The target was a DUF3168 domain-containing protein from Maritalea, possibly a single domain of it.

Target sequence: MADFALNLQTELVELLRNDAALTALIGSNKVFDAPRRGQRPPFIIIKSHDFSPRDAIATSLYDHEVELEFWHARGARELGFQVAERVVDLFLAYPFGVNFRAVRQNHRHTKTSIEQRTGWAKTLIGLRMTIEPLS

Starting minibinder sequence: HEELDSSIEFLPKQLRRARRKLRSVEREARRARRERDTREARRRRRRLAEDAATYREQIRRLRRFLEEAMEAQERERRRRSQ

Folding the sequences together gives this model.
Amino acid sequence: MADFALNLQTELVELLRNDAALTALIGSNKVFDAPRRGQRPPFIIIKSHDFSPRDAIATSLYDHEVELEFWHARGARELGFQVAERVVDLFLAYPFGVNFRAVRQNHRHTKTSIEQRTGWAKTLIGLRMTIEPLS
Amino acid sequence: HEELDSSIEFLPKQLRRARRKLRSVEREARRARRERDTREARRRRRRLAEDAATYREQIRRLRRFLEEAMEAQERERRRRSQ
Repeated sequence: MADFALNLQTELVELLRNDAALTALIGSNKVFDAPRRGQRPPFIIIKSHDFSPRDAIATSLYDHEVELEFWHARGARELGFQVAERVVDLFLAYPFGVNFRAVRQNHRHTKTSIEQRTGWAKTLIGLRMTIEPLS
Repeated sequence: HEELDSSIEFLPKQLRRARRKLRSVEREARRARRERDTREARRRRRRLAEDAATYREQIRRLRRFLEEAMEAQERERRRRSQ
């Protein structure tokens, strides 16, 4: 269970870091698997990763909810949407599952906000994947 | 341009992986067609068909991403030679 979550995160970070179009938008080495203090925007982090069984009976299916957070300049709302769109396109195209089967991959939402204290903007990207063991 | 090289190395590997997954599903689908016609067998066949469609779409998108990266690399190469 936790092994699948860690591998999903590793695959996702590698996918995003290796995309030239995304790197052209935000710079090299700007994708992180955890919140980072002191990191100057723009950057993407995995804000949260939750998983739960799909039904209440004995099941091998787990729904994973991954929230990505893209931090960017306040006046860069278009960049926020461009980055989110690219991230979603990559997520939906990628054949995840080094040690699991990705049954379904979905985009849940994209939301924007301004952090009042700093004036940076955040674009939240909600991703969902249903996962099952290979055997 | 280093990022472009990284994509051009990365994407073919992912394409091969997606193609392997599709071949595996297609083999399983051929086996599933030979099973007795039960509710469980029908559900399994539908699931395999959906999986195959997903992998085919992923392959299509990955090929487009690779084409995009190769086109960008060619443009960059021309810019440097001027």

All structures and binding effects described here were predicted by computation, not measured in a laboratory.

## Candidate 1: R17Y+R61K

In the binder's first helix, Arg17 formed a salt bridge with target Glu11 and lay against target Pro95, hydrogen bonding to its backbone. Arg61, in the second helix, rested on target Ala93. R17Y+R61K gave a predicted loss of affinity. The variant could not be placed reliably on the target, and neither mutation could be blamed individually.

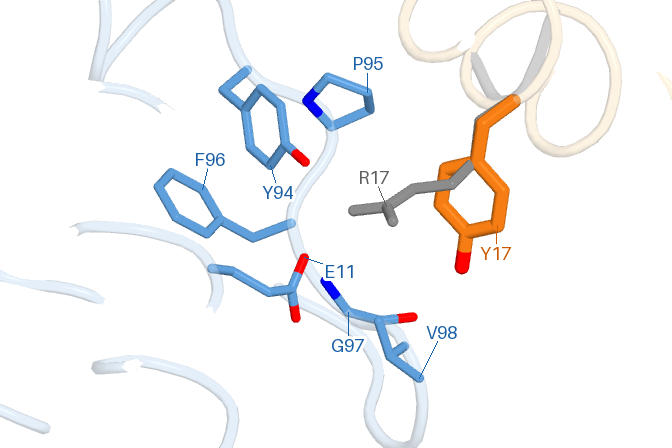
R17Y overlaid on the parent's pose near target Glu11 and Pro95, with the old side chain gray, the new one orange and target residues blue. These views use one predicted model apiece and draw its polar contacts as dashes; the text follows the consensus of the predictions, so the two can differ.

## Candidate 2: K21M

Binder Lys21 lay against target Pro95 and hydrogen bonded to the backbone of Phe96 in the same loop. With K21M, binding would probably have been severely compromised. No dependable pose emerged. Methionine has similar reach but no amino group, suggesting that the loop needed a hydrogen bond donor here.

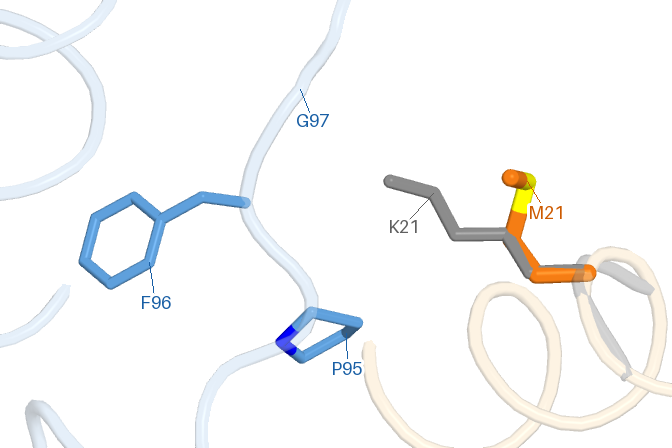
K21M overlaid on the parent's pose beside target Pro95, Phe96 and Gly97.

## Candidate 3: R47T

Arg47, in the binder's second helix, paired with target Glu132 but also sat near the like charge of target Arg101. Predicted binding deteriorated after R47T. Threonine made no lasting contact with the target, so losing the salt bridge may have outweighed any relief from repulsion.

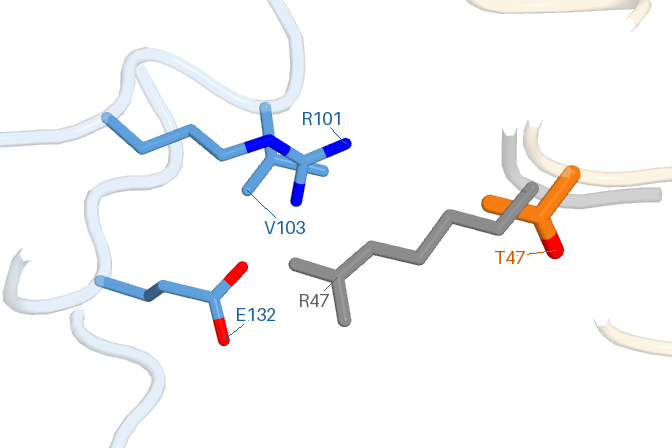
R47T with target Arg101, Val103 and Glu132.

## Candidate 4: Q14A+E50D

Binder Gln14, in the first helix, touched and hydrogen bonded to target Tyr94, while binder Glu50 had no stable contact. In the Q14A+E50D variant, predicted recognition of the target was much better, and it became the parent.

Ala14 still touched Tyr94, Asp50 stayed clear of the target, and binder Gln58 gained contact with target Pro95. A small residue at 14 may have let the loop settle closer, although the mutations were not tested separately.

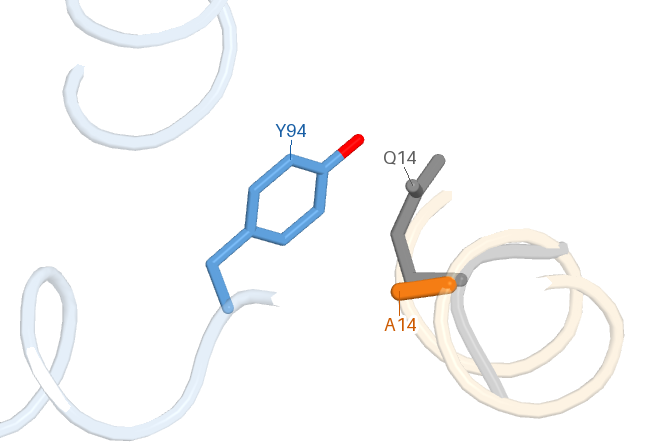
Q14A beside target Tyr94.

## Candidate 5: A14L+R17S

Binder Ala14 sat against target Tyr94, and binder Arg17 engaged target Glu11 and Pro95. A14L+R17S brought a large predicted loss of affinity.

Leu14 still met Tyr94, but binder Phe10 no longer did. Ser17 lost the salt bridge and only grazed Pro95, whose backbone now bonded to binder Lys21. Leucine may have crowded Phe10 away from the tyrosine, though this pair alone could not establish the cause.

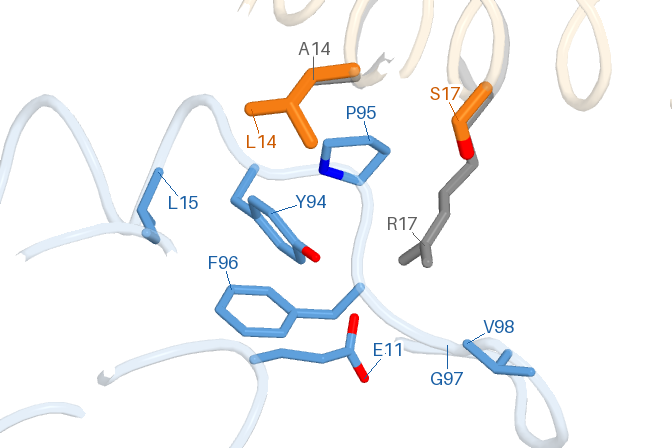
A14L+R17S with target Glu11, Leu15, Tyr94 and Pro95.

## Candidate 6: A18F

Binder Ala18, a helical turn beyond position 14, rested on target Pro95. A18F would probably have compromised binding badly. The complex could not be modelled with confidence, plausibly because an aromatic ring did not fit where a methyl group had met the proline.

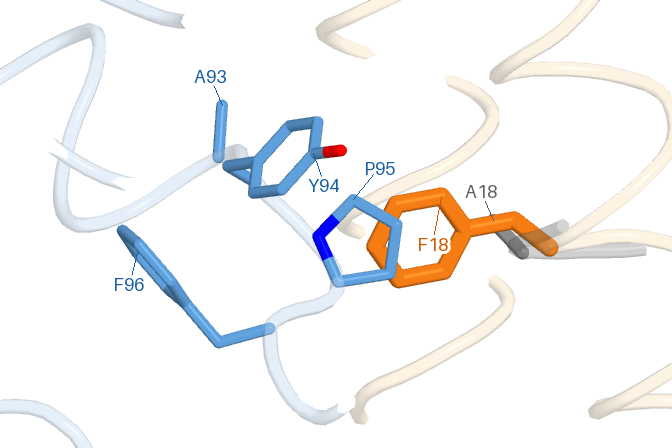
A18F overlaid on the parent's pose beside target Ala93 through Phe96.

## Candidate 7: A18G+F65H

Binder Ala18 touched target Pro95, while binder Phe65, in the second helix, covered Arg86, Asp89, Leu90 and Ala93 on a target helix. Predicted binding deteriorated sharply after A18G+F65H, leaving no reliable pose. Glycine removes the methyl group and tends to destabilize helices, and histidine is smaller and more polar than phenylalanine. Either could have been responsible.

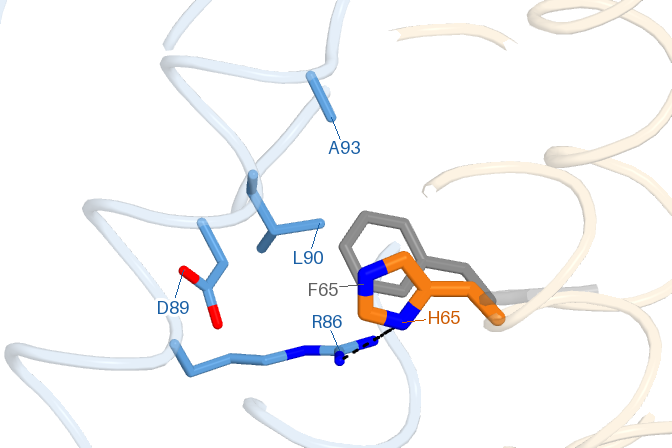
F65H with target Arg86, Asp89, Leu90 and Ala93.

## Candidate 8: R17S

This mutation on its own replaced the binder arginine that engaged target Glu11 and Pro95. In the R17S variant, predicted recognition was essentially intact, and the parent was retained.

Ser17 only brushed Pro95 and binder Gln58 lost touch with it, but binder Lys21 gained a bond to its backbone, perhaps compensating. The Glu11 salt bridge thus appeared dispensable, which pointed to A14L as the damaging mutation in candidate 5.

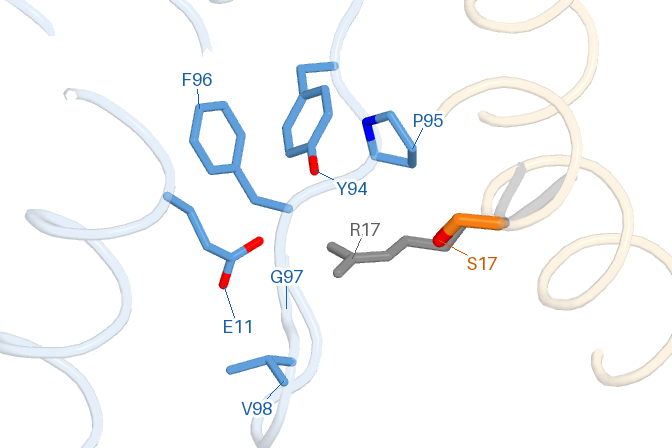
R17S with target Glu11 and the loop from Tyr94 to Val98.

## Candidate 9: E3H+A18L

Glu3, near the binder's N-terminus, touched target Thr23, and binder Ala18 touched target Pro95. E3H+A18L led to a steep fall in predicted affinity, with no trustworthy pose. Too much bulk at 18 would agree with the A18F result, but a contribution from His3 could not be excluded.

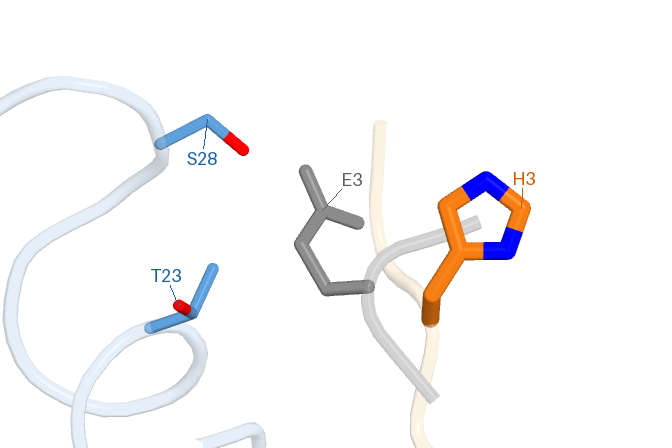
E3H near target Thr23 and Ser28.

## Candidate 10: Q58N+F65L

Binder Gln58 lay against target Ala93 and Pro95 and hydrogen bonded to target Gln105 and the Tyr94 backbone. Binder Phe65 covered target Arg86, Asp89, Leu90 and Ala93. With Q58N+F65L, binding would probably have been greatly weakened.

Asn58 kept only the Ala93 contact. Leu65 lost Ala93 but kept its other neighbors and made a backbone hydrogen bond to Arg86. The pose shifted, detaching binder Glu3 from target Thr23 and breaking the bonds from binder Ser7 to target Asn18 and Ala20. Both replacements probably lacked reach, though their shares of the loss were unknown.

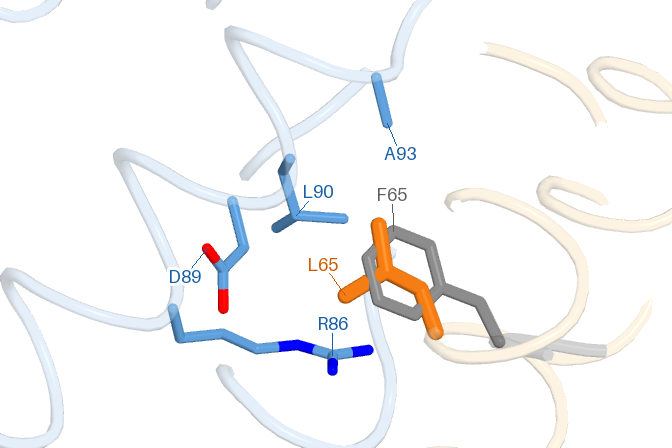
F65L with target Arg86, Asp89, Leu90 and Ala93.

## Candidate 11: A14L+R17L

Binder Ala14 met target Tyr94, and binder Arg17 spanned target Glu11 and Pro95. Predicted binding deteriorated greatly after A14L+R17L.

Leu14 touched Tyr94, and Leu17 touched Pro95 without arginine's polar bonds. New contacts from binder Lys21 to the Pro95 backbone and from binder Arg61 to target Leu92 did not rescue it. Since position 17 had tolerated serine, Leu14 was again the likelier cause.

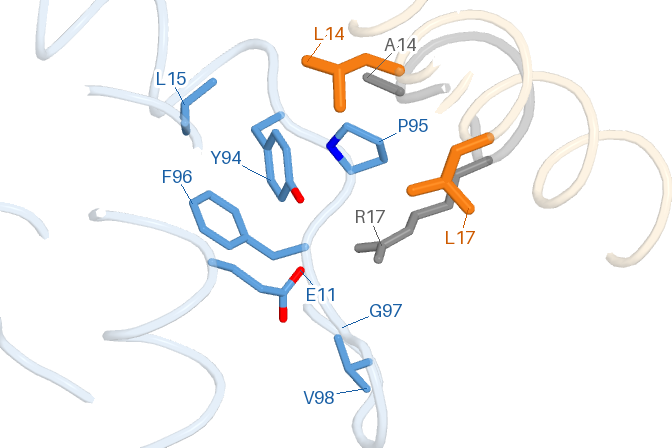
A14L+R17L with target Glu11, Leu15, Tyr94 and Pro95.

## Candidate 12: E3N

Binder Glu3 touched target Thr23 at the edge of the interface. In the E3N variant, predicted recognition was about the same, and the mutation was not carried forward. Asn3 kept Thr23, reached target Ala20 and hydrogen bonded to target Ser28. Neither these additions nor the negative charge seemed to matter much at this peripheral site.

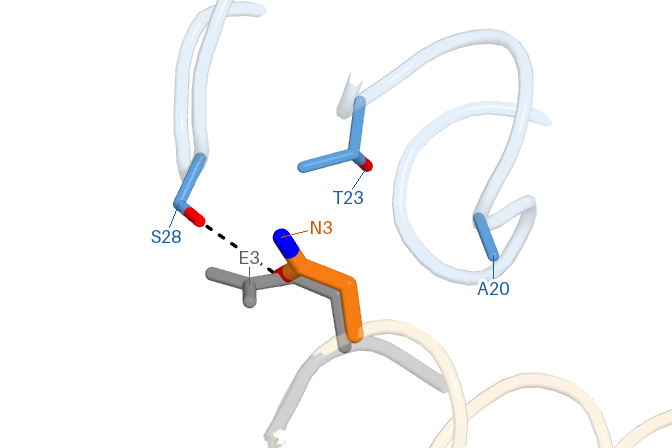
E3N with target Ala20, Thr23 and Ser28.

## Candidate 13: R61N

Binder Arg61 leaned on target Ala93, near the end of a target helix. R61N produced a predicted loss of affinity. Asn61 hardly reached Ala93, and binder Gln58 lost contact with target Pro95 while gaining a bond to the target Leu92 backbone. Arginine's long aliphatic stem probably supplied packing that asparagine could not.

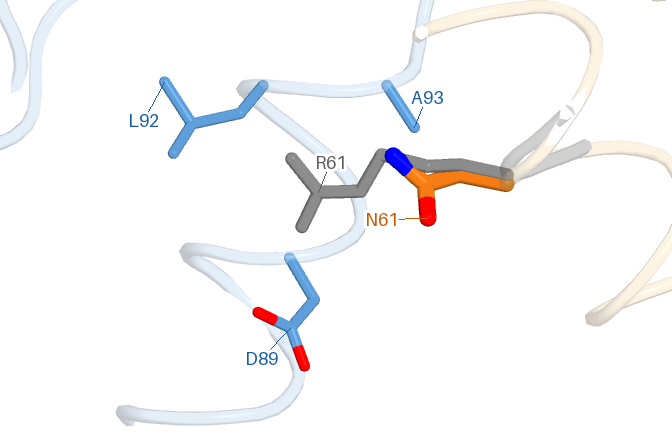
R61N with target Asp89, Leu92 and Ala93.

## Candidate 14: Q58V+L62V

Binder Gln58 bonded to target Tyr94 and Gln105 and touched Ala93 and Pro95, while binder Leu62 also touched Ala93. Q58V+L62V would probably have impaired binding severely.

The binder adopted a different pose, with Val58 against target Leu79 and Val62 against target Ala24. Valine is short, has no polar side chain and is less suited to helices, so the pair may have failed to hold the original site.

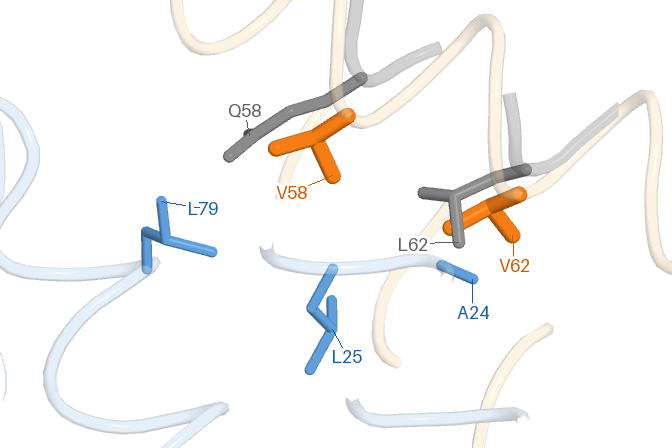
Q58V+L62V with the old binder overlaid on the new pose, near target Ala24, Leu25 and Leu79.

## Candidate 15: P12K

Pro12 lay within the binder's first helix and made no persistent target contact. Predicted binding improved after P12K, and this variant became the parent.

Lys12 did not engage the target either. Binder Ser7 gained contact with target Ala20, and binder Glu3 lost target Thr23. These small changes hardly explained the gain. Proline interrupts helical hydrogen bonding, so its removal may have steadied the helix carrying much of the interface.

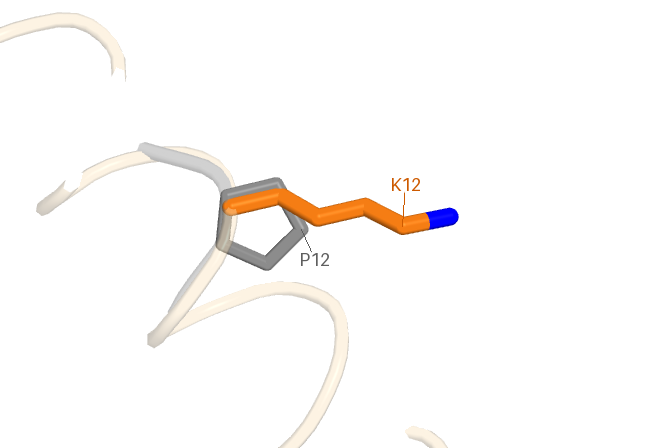
P12K, with no target residue close enough to be drawn.

## Candidate 16: S7L+A14V

Binder Ser7 hydrogen bonded to the backbones of target Asn18 and Ala20 and touched Ala20, while binder Ala14 met target Tyr94. In the S7L+A14V variant, predicted recognition was much poorer.

Leu7 kept only the packing, and Val14 touched both Tyr94 and Pro95. Binder Gln58 gained a bond to the target Leu92 backbone, but binder Glu3, Ser6 and Phe10 lost their links to target Ser28, Asn18 and Tyr94, respectively. The missing hydroxyl, the extra bulk or both may have unseated the first helix.

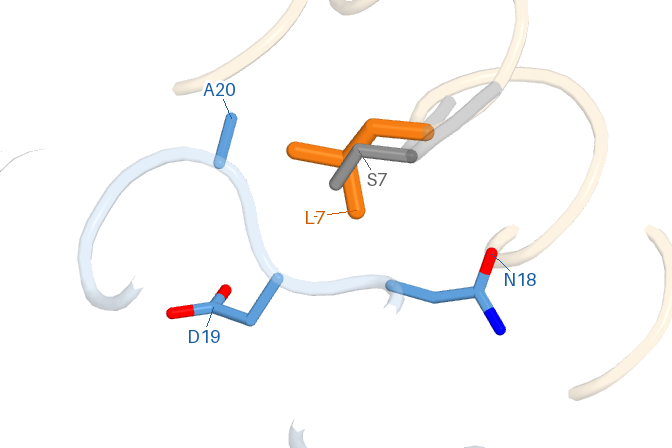
S7L with target Asn18, Asp19 and Ala20.

## Candidate 17: A14R

Binder Ala14 presented only a methyl group to target Tyr94. A14R resulted in lower predicted affinity.

Arg14 left Tyr94, bonding to the target Pro95 backbone and touching Val98 as the pose shifted. Binder Lys21 gained a bond to target Asn99, and binder Glu3 traded target Ser28 for Ala20 and Thr23. Binder Ser7 lost its packing against Ala20, and binder Arg17 lost target Glu11. The long side chain apparently found room only by moving the binder.

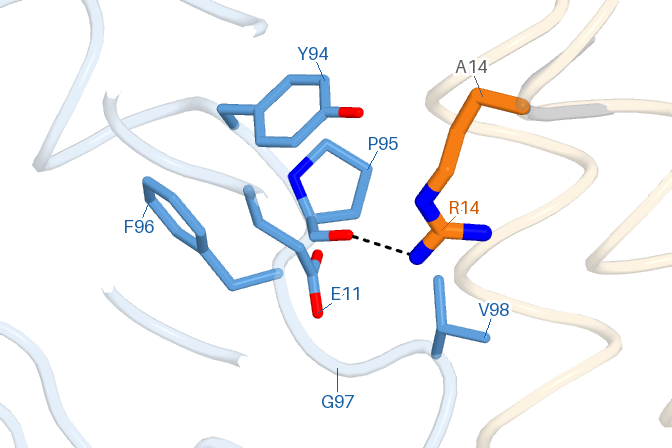
A14R with the old binder overlaid on the new pose, near target Glu11, Tyr94, Pro95 and Val98.

## Candidate 18: R17K

In the parent, binder Arg17 paired with target Glu11, lay against Pro95, and hydrogen bonded to Tyr94 and the Pro95 backbone. With R17K, binding would probably have been largely untouched, and the parent was kept. Lys17 preserved everything except the Tyr94 bond, as suited another long cationic side chain at a fairly tolerant position.

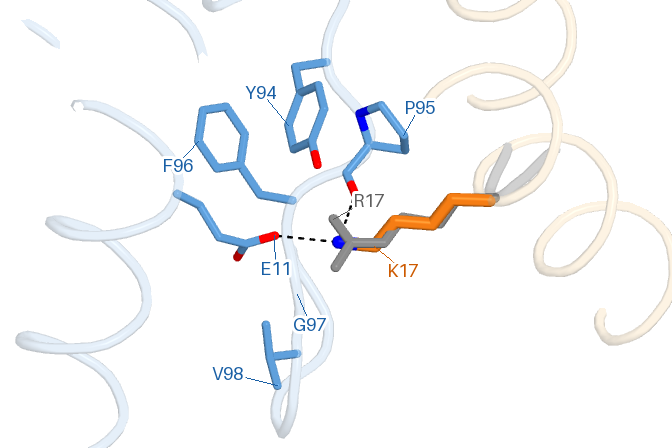
R17K with target Glu11 and the loop from Tyr94 to Val98.

## Final design and target preferences

The best design was candidate 15, carrying P12K+Q14A+E50D. It had a confidently modelled interface and was predicted to bind far better than the starting design.

Final sequence: HEELDSSIEFLKKALRRARRKLRSVEREARRARRERDTREARRRRRRLADDAATYREQIRRLRRFLEEAMEAQERERRRRSQ

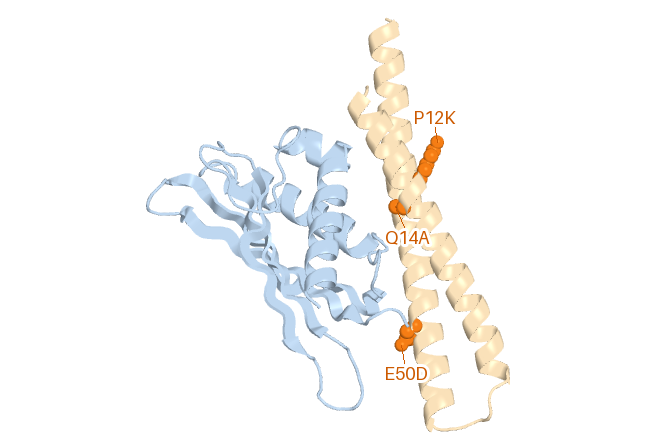
The final complex, with the target pale blue, the binder pale orange and side chains that differ from the start shown as orange spheres.

The predictions favored a close fit around target Ala93, Tyr94 and Pro95. On the binder's first helix, this meant alanine at 14 and 18, with Phe10 lying across target Glu14, Leu15, Asn18 and Tyr94. Lys21 appeared to be needed as a donor to the loop backbone. Ser7 supplied further backbone bonds, although it was never mutated alone. Position 12 did better with lysine than proline, despite making no contact.

On the second helix, the predictions favored keeping the long side chains of Arg47 and Arg61, although the Arg47 salt bridge to target Glu132 was absent from the final model. Evidence for polar Gln58, hydrophobic Leu62 and aromatic Phe65 came only from paired mutations. Binder Asp51 and Glu68 formed salt bridges with target Arg101 and Arg86 but went untested.

Position 17 tolerated serine or lysine, and position 3 tolerated asparagine. The changes to avoid, as far as the predictions showed, were added bulk at 14 or 18, loss of the amino group at 21, and shorter side chains along the second helix's binding face.